# Designing a minibinder against biotin carboxyl carrier protein

The target is the biotin carboxyl carrier protein of acetyl-CoA carboxylase from Micromonosporaceae.

Target sequence: MPDDAVLAGLRRHARDLVAELAGPVRRVRLSSGQAALEVEWHGTVERTSVPPAPRAEPAPQGGETDRAVVRSPVVGTFYRAPEPGAAPFVAVGDLVRAGQVVGIVEAMKLMNEVTADRAGRVTAVLADDAAPVEYDQPLVALEPA

Starting binder: SEEELLERMARAESFDEFLDLMEEYALREQGISEEGFRKYRRYAEENRDETLRMFERLRRERQ

Backbone model:
């Protein structure tokens, strides 16, 4: 009984089946001599069909672009000023300090101040006043001052 | 309506219910797509304390 050749064939077909399922298959079990097939789905379907976005680059400077950008802390509506008609918190060319408010993102009628995480000069305002913005969306660009 | 959604969010009985209602609000009232909200949902699930603080802010504002 050529168990090795049969198992190799079954293993190849099982691999193809798992790839075709395109889901997070927790376990596939095959047996010889007493045919059995078991497929167990993971309790959670995950969108990580690849390693969890594995930054194969060991870039210890991860987030290089983040050093120059203030981003939205939440999903909401971006406002450049504390109220309609008021002067904007910042304008292009302004110097800001760490912790200085540069805008507001309103979510669920709650106002969330957006602050600069470091001192710098404003080089651009990247989102429109009163426009919807997503989580982590660039709002204000800074350069080291 | 927007007010009905806000009231339902303030009365949410679970973390998942709150996030589902937030998504509905974002889609319907703020013009954010499902894909645009998905990144936030992952963040909120990984940062439950911060999300719960936002929930409490909402409840406090609507007393």
């Amino acid at each position: 009984m050529p168990d090795d050749a049969v198992l190799a064939g079954l293993r190849r077909h099982a691999r193809d089946l798992v790839a075709e399922l395109a889901g997070p298959v927790r376990r596939v079990r095959l047996s010889s001599g007493q045919a059995a097939l078991e497929v167990e789905w993971h309790g959670t379907v995950e969108r990580t069909s690849v390693p969890p976005a594995p930054r194969a680059e060991p870039a210890p400077q991860g987030g290089e672009t983040d050093r120059a950008v203030v981003r939205s802390p939440v999903v909401g509506t971006f406002y450049r000023a504390p109220e309609p008609g008021a002067a904007p918190f910042v304008a292009v060319g302004d110097l800001v300090r760490a912790g200085q408010v540069v805008g507001i993102v309103e979510a669920m009628k709650l106002m969330n101040e957006v602050t600069a995480d470091r001192a710098g000069r404003v080089t651009a305002v990247l989102a429109d006043d009163a426009a919807p913005v997503e989580y982590d969306q660039p709002l204000v660009a800074l350069e080291p001052a | 309506s927007e007010e009905e959604l806000l009231e339902r969010m303030a009365r949410a009985e679970s973390f998942d219910e709150f996030l589902d209602l937030m998504e509905e609000y974002a889609l319907r009232e703020q013009g954010i797509s499902e894909e645009g909200f998905r990144k936030y949902r992952r963040y909120a699930e990984e940062n439950r304390d911060e999300t719960l603080r936002m929930f409490e802010r909402l409840r406090r504002e609507r007393q």

Every structure here, and every gain, loss or tie, is computed rather than measured.

## The binder's central loop and surrounding helices

Q: In round 1, does I32L/R57L strengthen, weaken or preserve predicted binding?

A: It weakens it greatly, by this estimate. Binder loop residue Ile32 rests against target Val75 and Pro132 to Glu134. Arg57, on binder helix 4, lies against target Leu110 and hydrogen-bonds to Asn112 and the Met111 backbone. A leucine side chain cannot form those bonds, but the variant has no reliable pose and either substitution could be responsible. The starting design remains the template, the best design so far, on which each round builds.

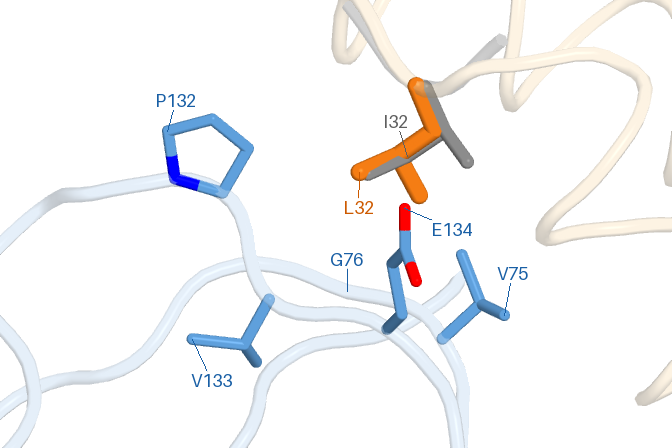
I32L laid onto the earlier pose near target Val75 and Pro132 to Glu134, with the old side chain gray, the new one orange and target residues blue. Dashes in these pictures mark polar contacts in a single prediction; some don't hold up in repeat predictions, and the text doesn't count them.

Q: Does F18M/Q30D/G36D/E61A give the target a stronger partner?

A: No, a far weaker one is predicted, with no trustworthy pose. In the template, Phe18 touches target Met108, Glu61 touches target Leu110, and Gln30 hydrogen-bonds to the target's Glu106 backbone. Aspartate at 30 probably loses that bond, and at 36 may repel target Glu134.

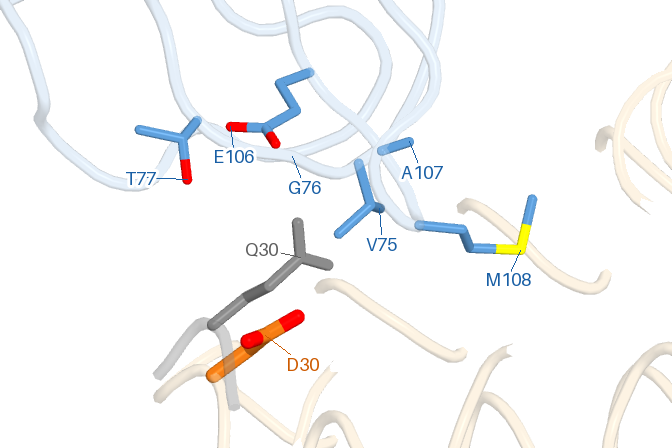
Q30D laid onto the earlier pose near target Gly76, Thr77 and Glu106.

Q: Does M22F/L58F gain or lose affinity compared with the template?

A: It gains predicted affinity and becomes the template. On binder helix 2, Met22 reaches only target Met108, whereas Phe22 also covers Val74, Val75 and Ala107. On helix 4, Phe58 keeps target Met108 and adds Leu110. The rings plausibly fill this hydrophobic surface better, though neither is tested alone.

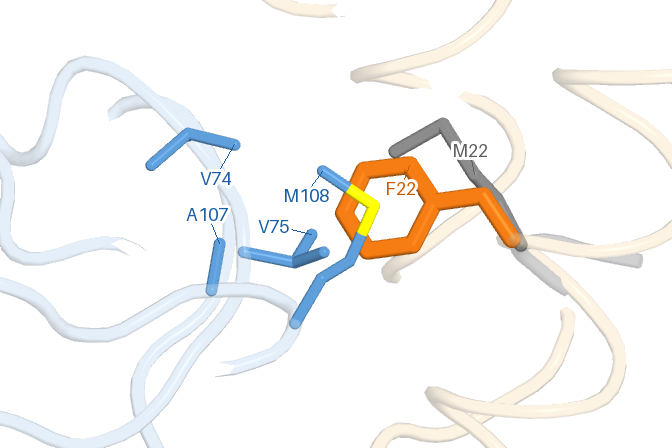
M22F beside target Val74, Val75, Ala107 and Met108.

Q: What is the impact of L6V/G31N on binding strength?

A: Modelled binding strength decreases. Leu6, on binder helix 1, leans on target Met108 and Lys109, while the shorter valine makes no lasting contact. Loop position 31 grazes target Pro132 either way, so lost reach is a likely cause, although the loop may also need glycine's flexibility.

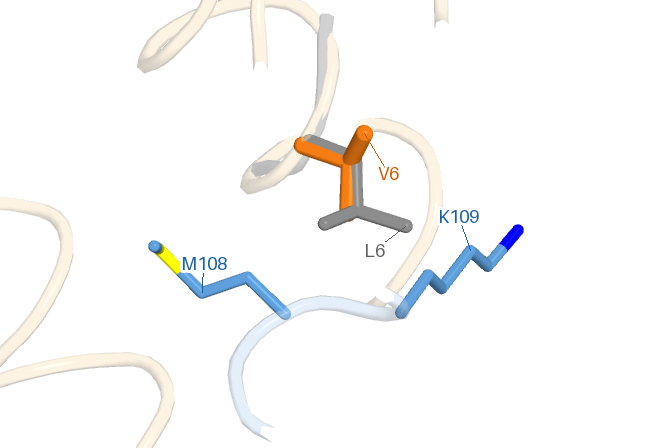
L6V near target Met108 and Lys109.

## Around target Val75 and Glu106

Q: What is the expected binding outcome of G36A/F37L?

A: Probably much diminished binding, with no dependable pose. On helix 3 of the template, Gly36 skims target Val75 and Glu134, and Phe37 presses on that same valine. An added methyl could crowd this close approach, while leucine may cover less than the ring.

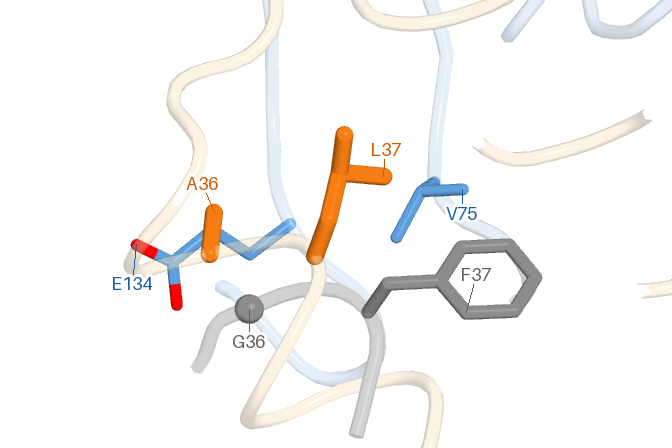
G36A/F37L near target Val75 and Glu134.

Q: What is your best estimate for Q30T/G31F: stronger, weaker or preserved binding?

A: Far weaker, by this estimate, and the variant cannot be placed reliably. Threonine is probably too short for binder Gln30's hydrogen bond to the target's Glu106 backbone. Phenylalanine may also strain the loop where Gly31 brushes target Pro132.

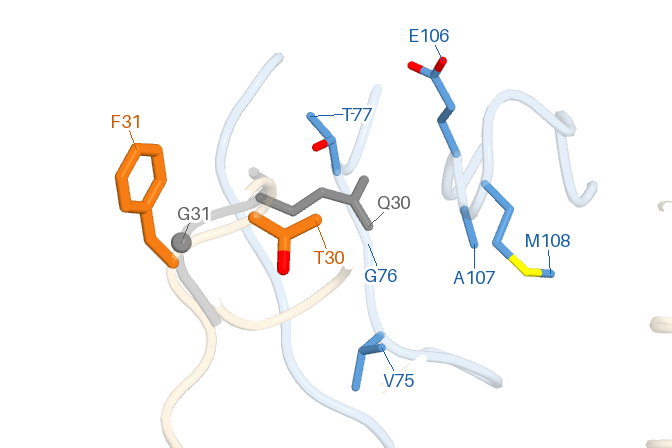
Q30T/G31F near target Val75 to Thr77 and Glu106 to Met108.

Q: Could you check whether I32T/E61Q makes a stronger partner than the template?

A: No, a weaker one is predicted. Binder Thr32 keeps target Val75 but loses Pro132. Binder Gln61 stays on target Leu110 and adds a hydrogen bond to the Lys109 backbone, while binder Gln30 loses its bond to target Glu106. A smaller, polar residue may suit the hydrophobic spot at 32 poorly.

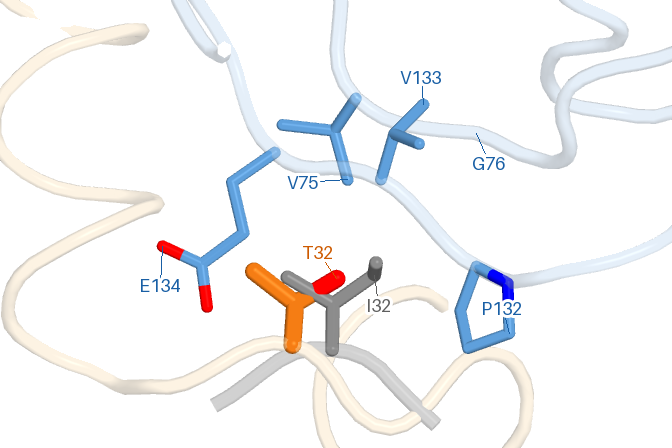
I32T near target Val75, Gly76 and Pro132 to Glu134.

Q: Does the F22Y/Q30S variant gain or lose affinity?

A: It loses predicted affinity. Binder Tyr22 keeps target Met108 and hydrogen-bonds to the Val75 backbone, but gives up nonpolar contact with Val74, Val75 and Ala107. Binder Ser30 loses the bond to target Glu106. Elsewhere, binder Ile32 gains target Val133 and Glu134, and binder Phe58 leaves target Leu110. The new contacts apparently do not repay the losses.

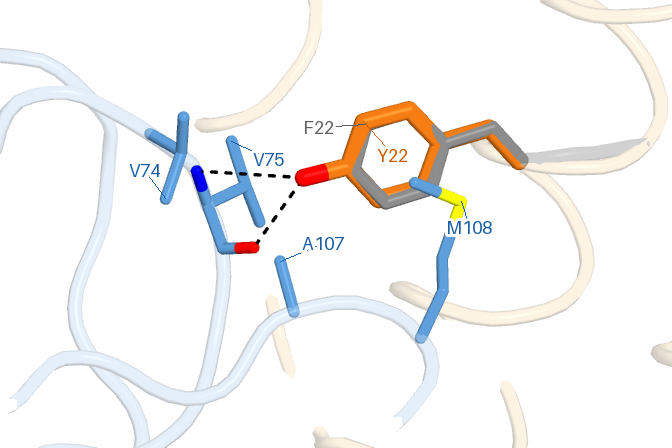
F22Y beside target Val74, Val75, Ala107 and Met108, with the old binder laid onto the new pose.

Q: How does F37Y/K39Q affect binding strength?

A: Computed binding strength falls sharply, leaving no credible pose. Binder Phe37 sits against target Val75, where a hydroxyl could be costly to bury. Binder Lys39 only grazes target Tyr135, but its charge may help near Asp136, its salt-bridge partner in the starting design.

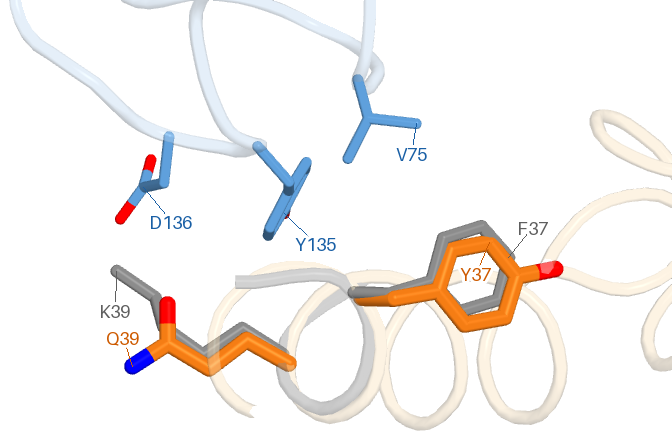
F37Y/K39Q laid onto the earlier pose near target Val75, Tyr135 and Asp136.

## Binder helices 4 and 1

Q: What binding outcome is expected from E50F/F55W?

A: Probably much improved binding, and this variant becomes the template. On binder helix 4, Glu50 has no stable target contact, whereas Phe50 lies against target Pro73 and Val74. Position 55 stays out of contact. Binder Met54 gains target Val74 and Leu110, and binder Gln30 bonds to the target's Met108 backbone, while binder Ser33 and Phe58 lose their links to target Glu134 and Leu110, respectively. Wider hydrophobic coverage is a plausible explanation, though Trp55 could contribute indirectly.

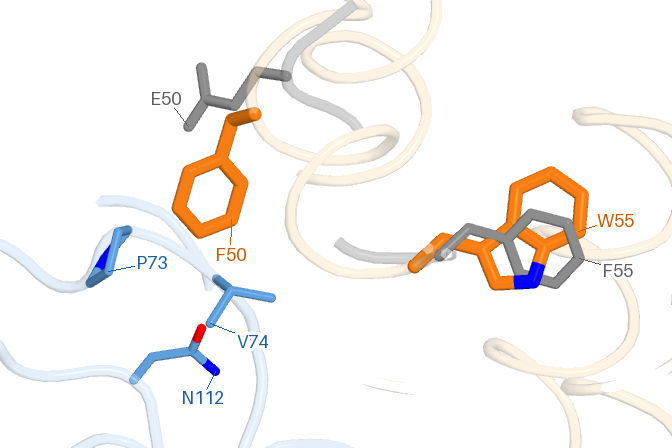
E50F/F55W with target Pro73, Val74 and Asn112.

Q: Would you estimate that L6I/Y25F/F37L/F58W strengthens, weakens or preserves binding?

A: It weakens it severely, by this estimate, and the pose is uncertain. The template's Leu6, Tyr25 and Phe58 surround target Met108, while its Phe37 meets target Val75. All the replacements are hydrophobic, which suggests that shape matters too, but no single culprit emerges.

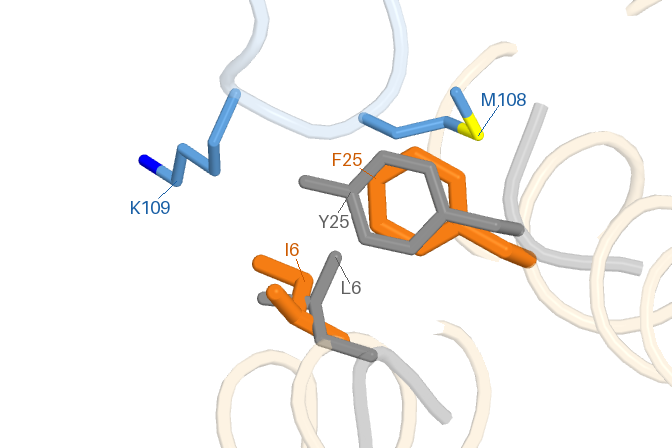
Y25F and L6I laid onto the earlier pose near target Met108 and Lys109.

Q: Does S1G/R8A offer the target a stronger partner?

A: No, an equivalent one is predicted, so the template stays. Neither the binder's first residue nor position 8 on helix 1 holds a target contact, before or after.

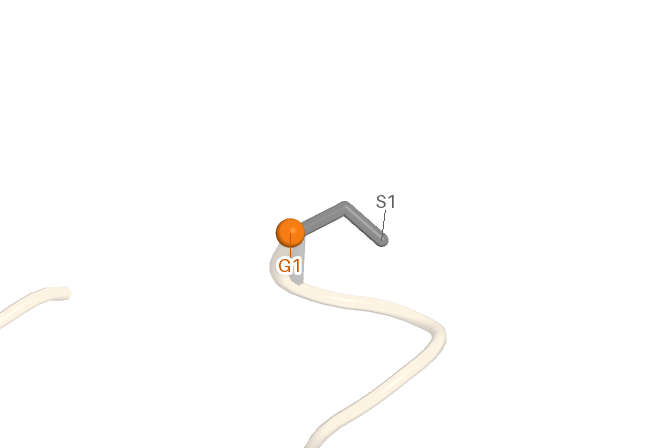
S1G, with no target residue close enough to draw.

Q: Is affinity gained or lost with R57W/E61Y?

A: Much predicted affinity is lost, along with any reliable pose. Binder Arg57 and Glu61 both touch target Leu110, and the arginine hydrogen-bonds to target Asn112 and the Met111 backbone. Bulky rings may fit poorly here, and tryptophan is unlikely to reproduce those bonds.

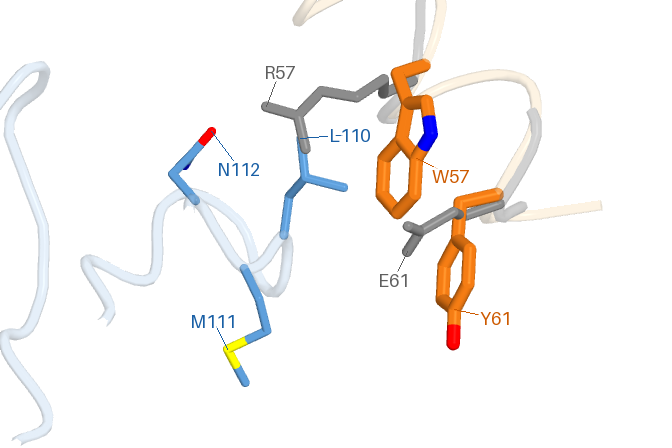
R57W/E61Y laid onto the earlier pose near target Leu110, Met111 and Asn112.

## The target's Glu134–Tyr135 loop and the binder's periphery

Q: What impact does S33T/R53E have on binding strength?

A: Predicted strength is essentially unaffected, and the template is kept. Binder loop position 33 only brushes target Glu134 as either serine or threonine, and the charge reversal at 53 lies outside the contacts.

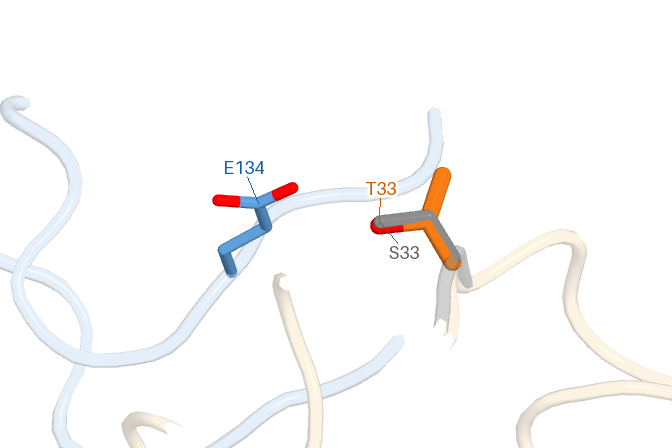
S33T beside target Glu134.

Q: What is the expected outcome of S1G/S33T/E46A/R48P?

A: Probably improved binding, making this the new template. The contacts do not explain it: binder Thr33 still just brushes target Glu134, and the other positions make no lasting contact. S1G and S33T each appear in an earlier neutral pair, which hints at an indirect effect of Ala46 or Pro48, near the junction of binder helices 3 and 4.

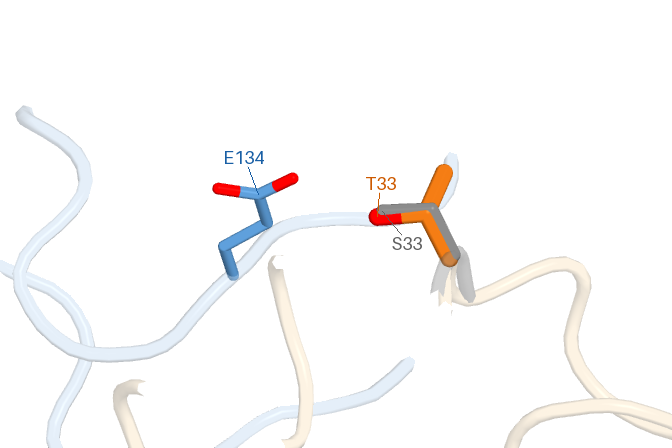
S33T beside target Glu134, with the old binder laid onto the new pose.

Q: Does E2D/Y40H strengthen, weaken or preserve binding?

A: It weakens it greatly, by this estimate. Binder Asp2 retains the salt bridge to target Lys109. On binder helix 3, however, Tyr40 spans target Val74, Val75 and Tyr135, while His40 keeps only Val75. Binder Gln30 also loses its bond to target Met108, and binder Met54 leaves target Leu110. The smaller, more polar ring is the likelier cause, though it is not tested alone.

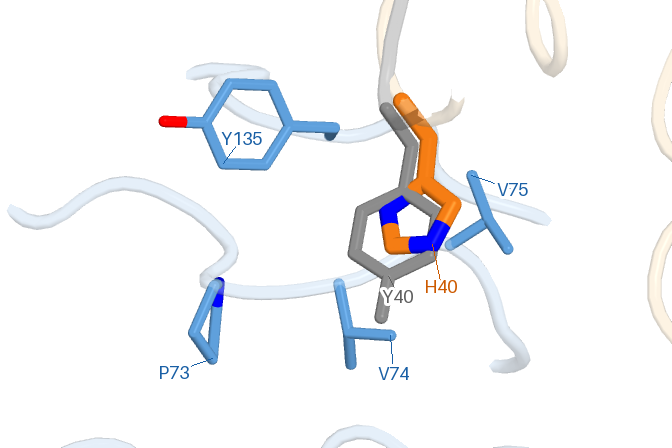
Y40H near target Pro73, Val74, Val75 and Tyr135.

Q: Does D16E/R53E make a stronger partner than the template?

A: No, the prediction is an equivalent one, and the template stands. These positions on binder helices 2 and 4 have no lasting target contact in either version.

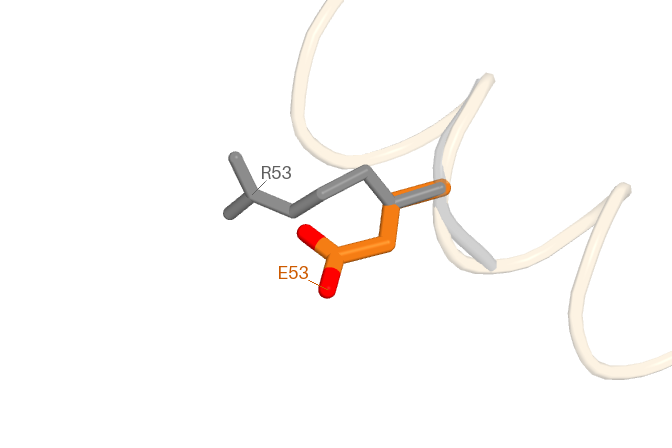
R53E, with no target residue close enough to draw.

## The whole interface

The best design carries S1G/M22F/S33T/E46A/R48P/E50F/F55W/L58F. It is predicted to bind far better than the start, and its interface is modelled with confidence.

Final sequence: GEEELLERMARAESFDEFLDLFEEYALREQGITEEGFRKYRRYAEANPDFTLRMWERFRRERQ

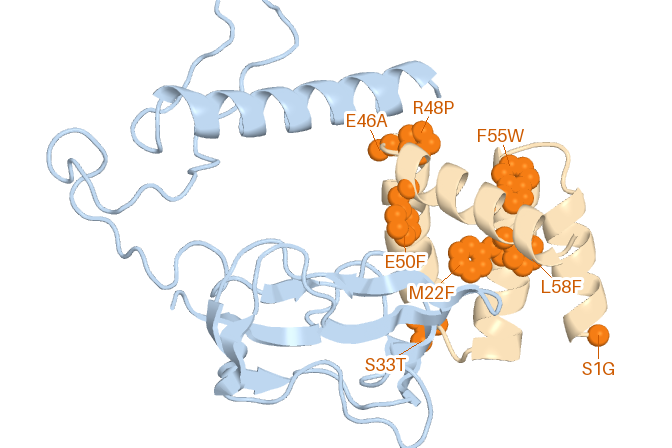
The final complex, with the target pale blue, the binder pale orange and side chains that differ from the start as orange spheres.

The predictions favor a hydrophobic pocket around target Met108, built from binder Leu6, Met9, Phe18, Phe22, Tyr25, Met54 and Phe58. They also favor broad coverage of target Pro73 to Val75 by binder Ile32 and the aromatic Phe22, Phe37, Tyr40 and Phe50, with binder Tyr40 and Tyr43 meeting target Tyr135.

Polar side chains complete the fit: binder Gln30 and Arg57 are long enough to hydrogen-bond to the target backbone, and an acid at position 2 pairs with target Lys109.

Because substitutions come in groups, the cautions are inferences. The predictions favor keeping binder Gly31 and Gly36, and avoiding smaller side chains at 6, 30, 32, 37 and 40, hydroxyls on the rings at 22 and 37, and bulky aromatics at 57 and 61.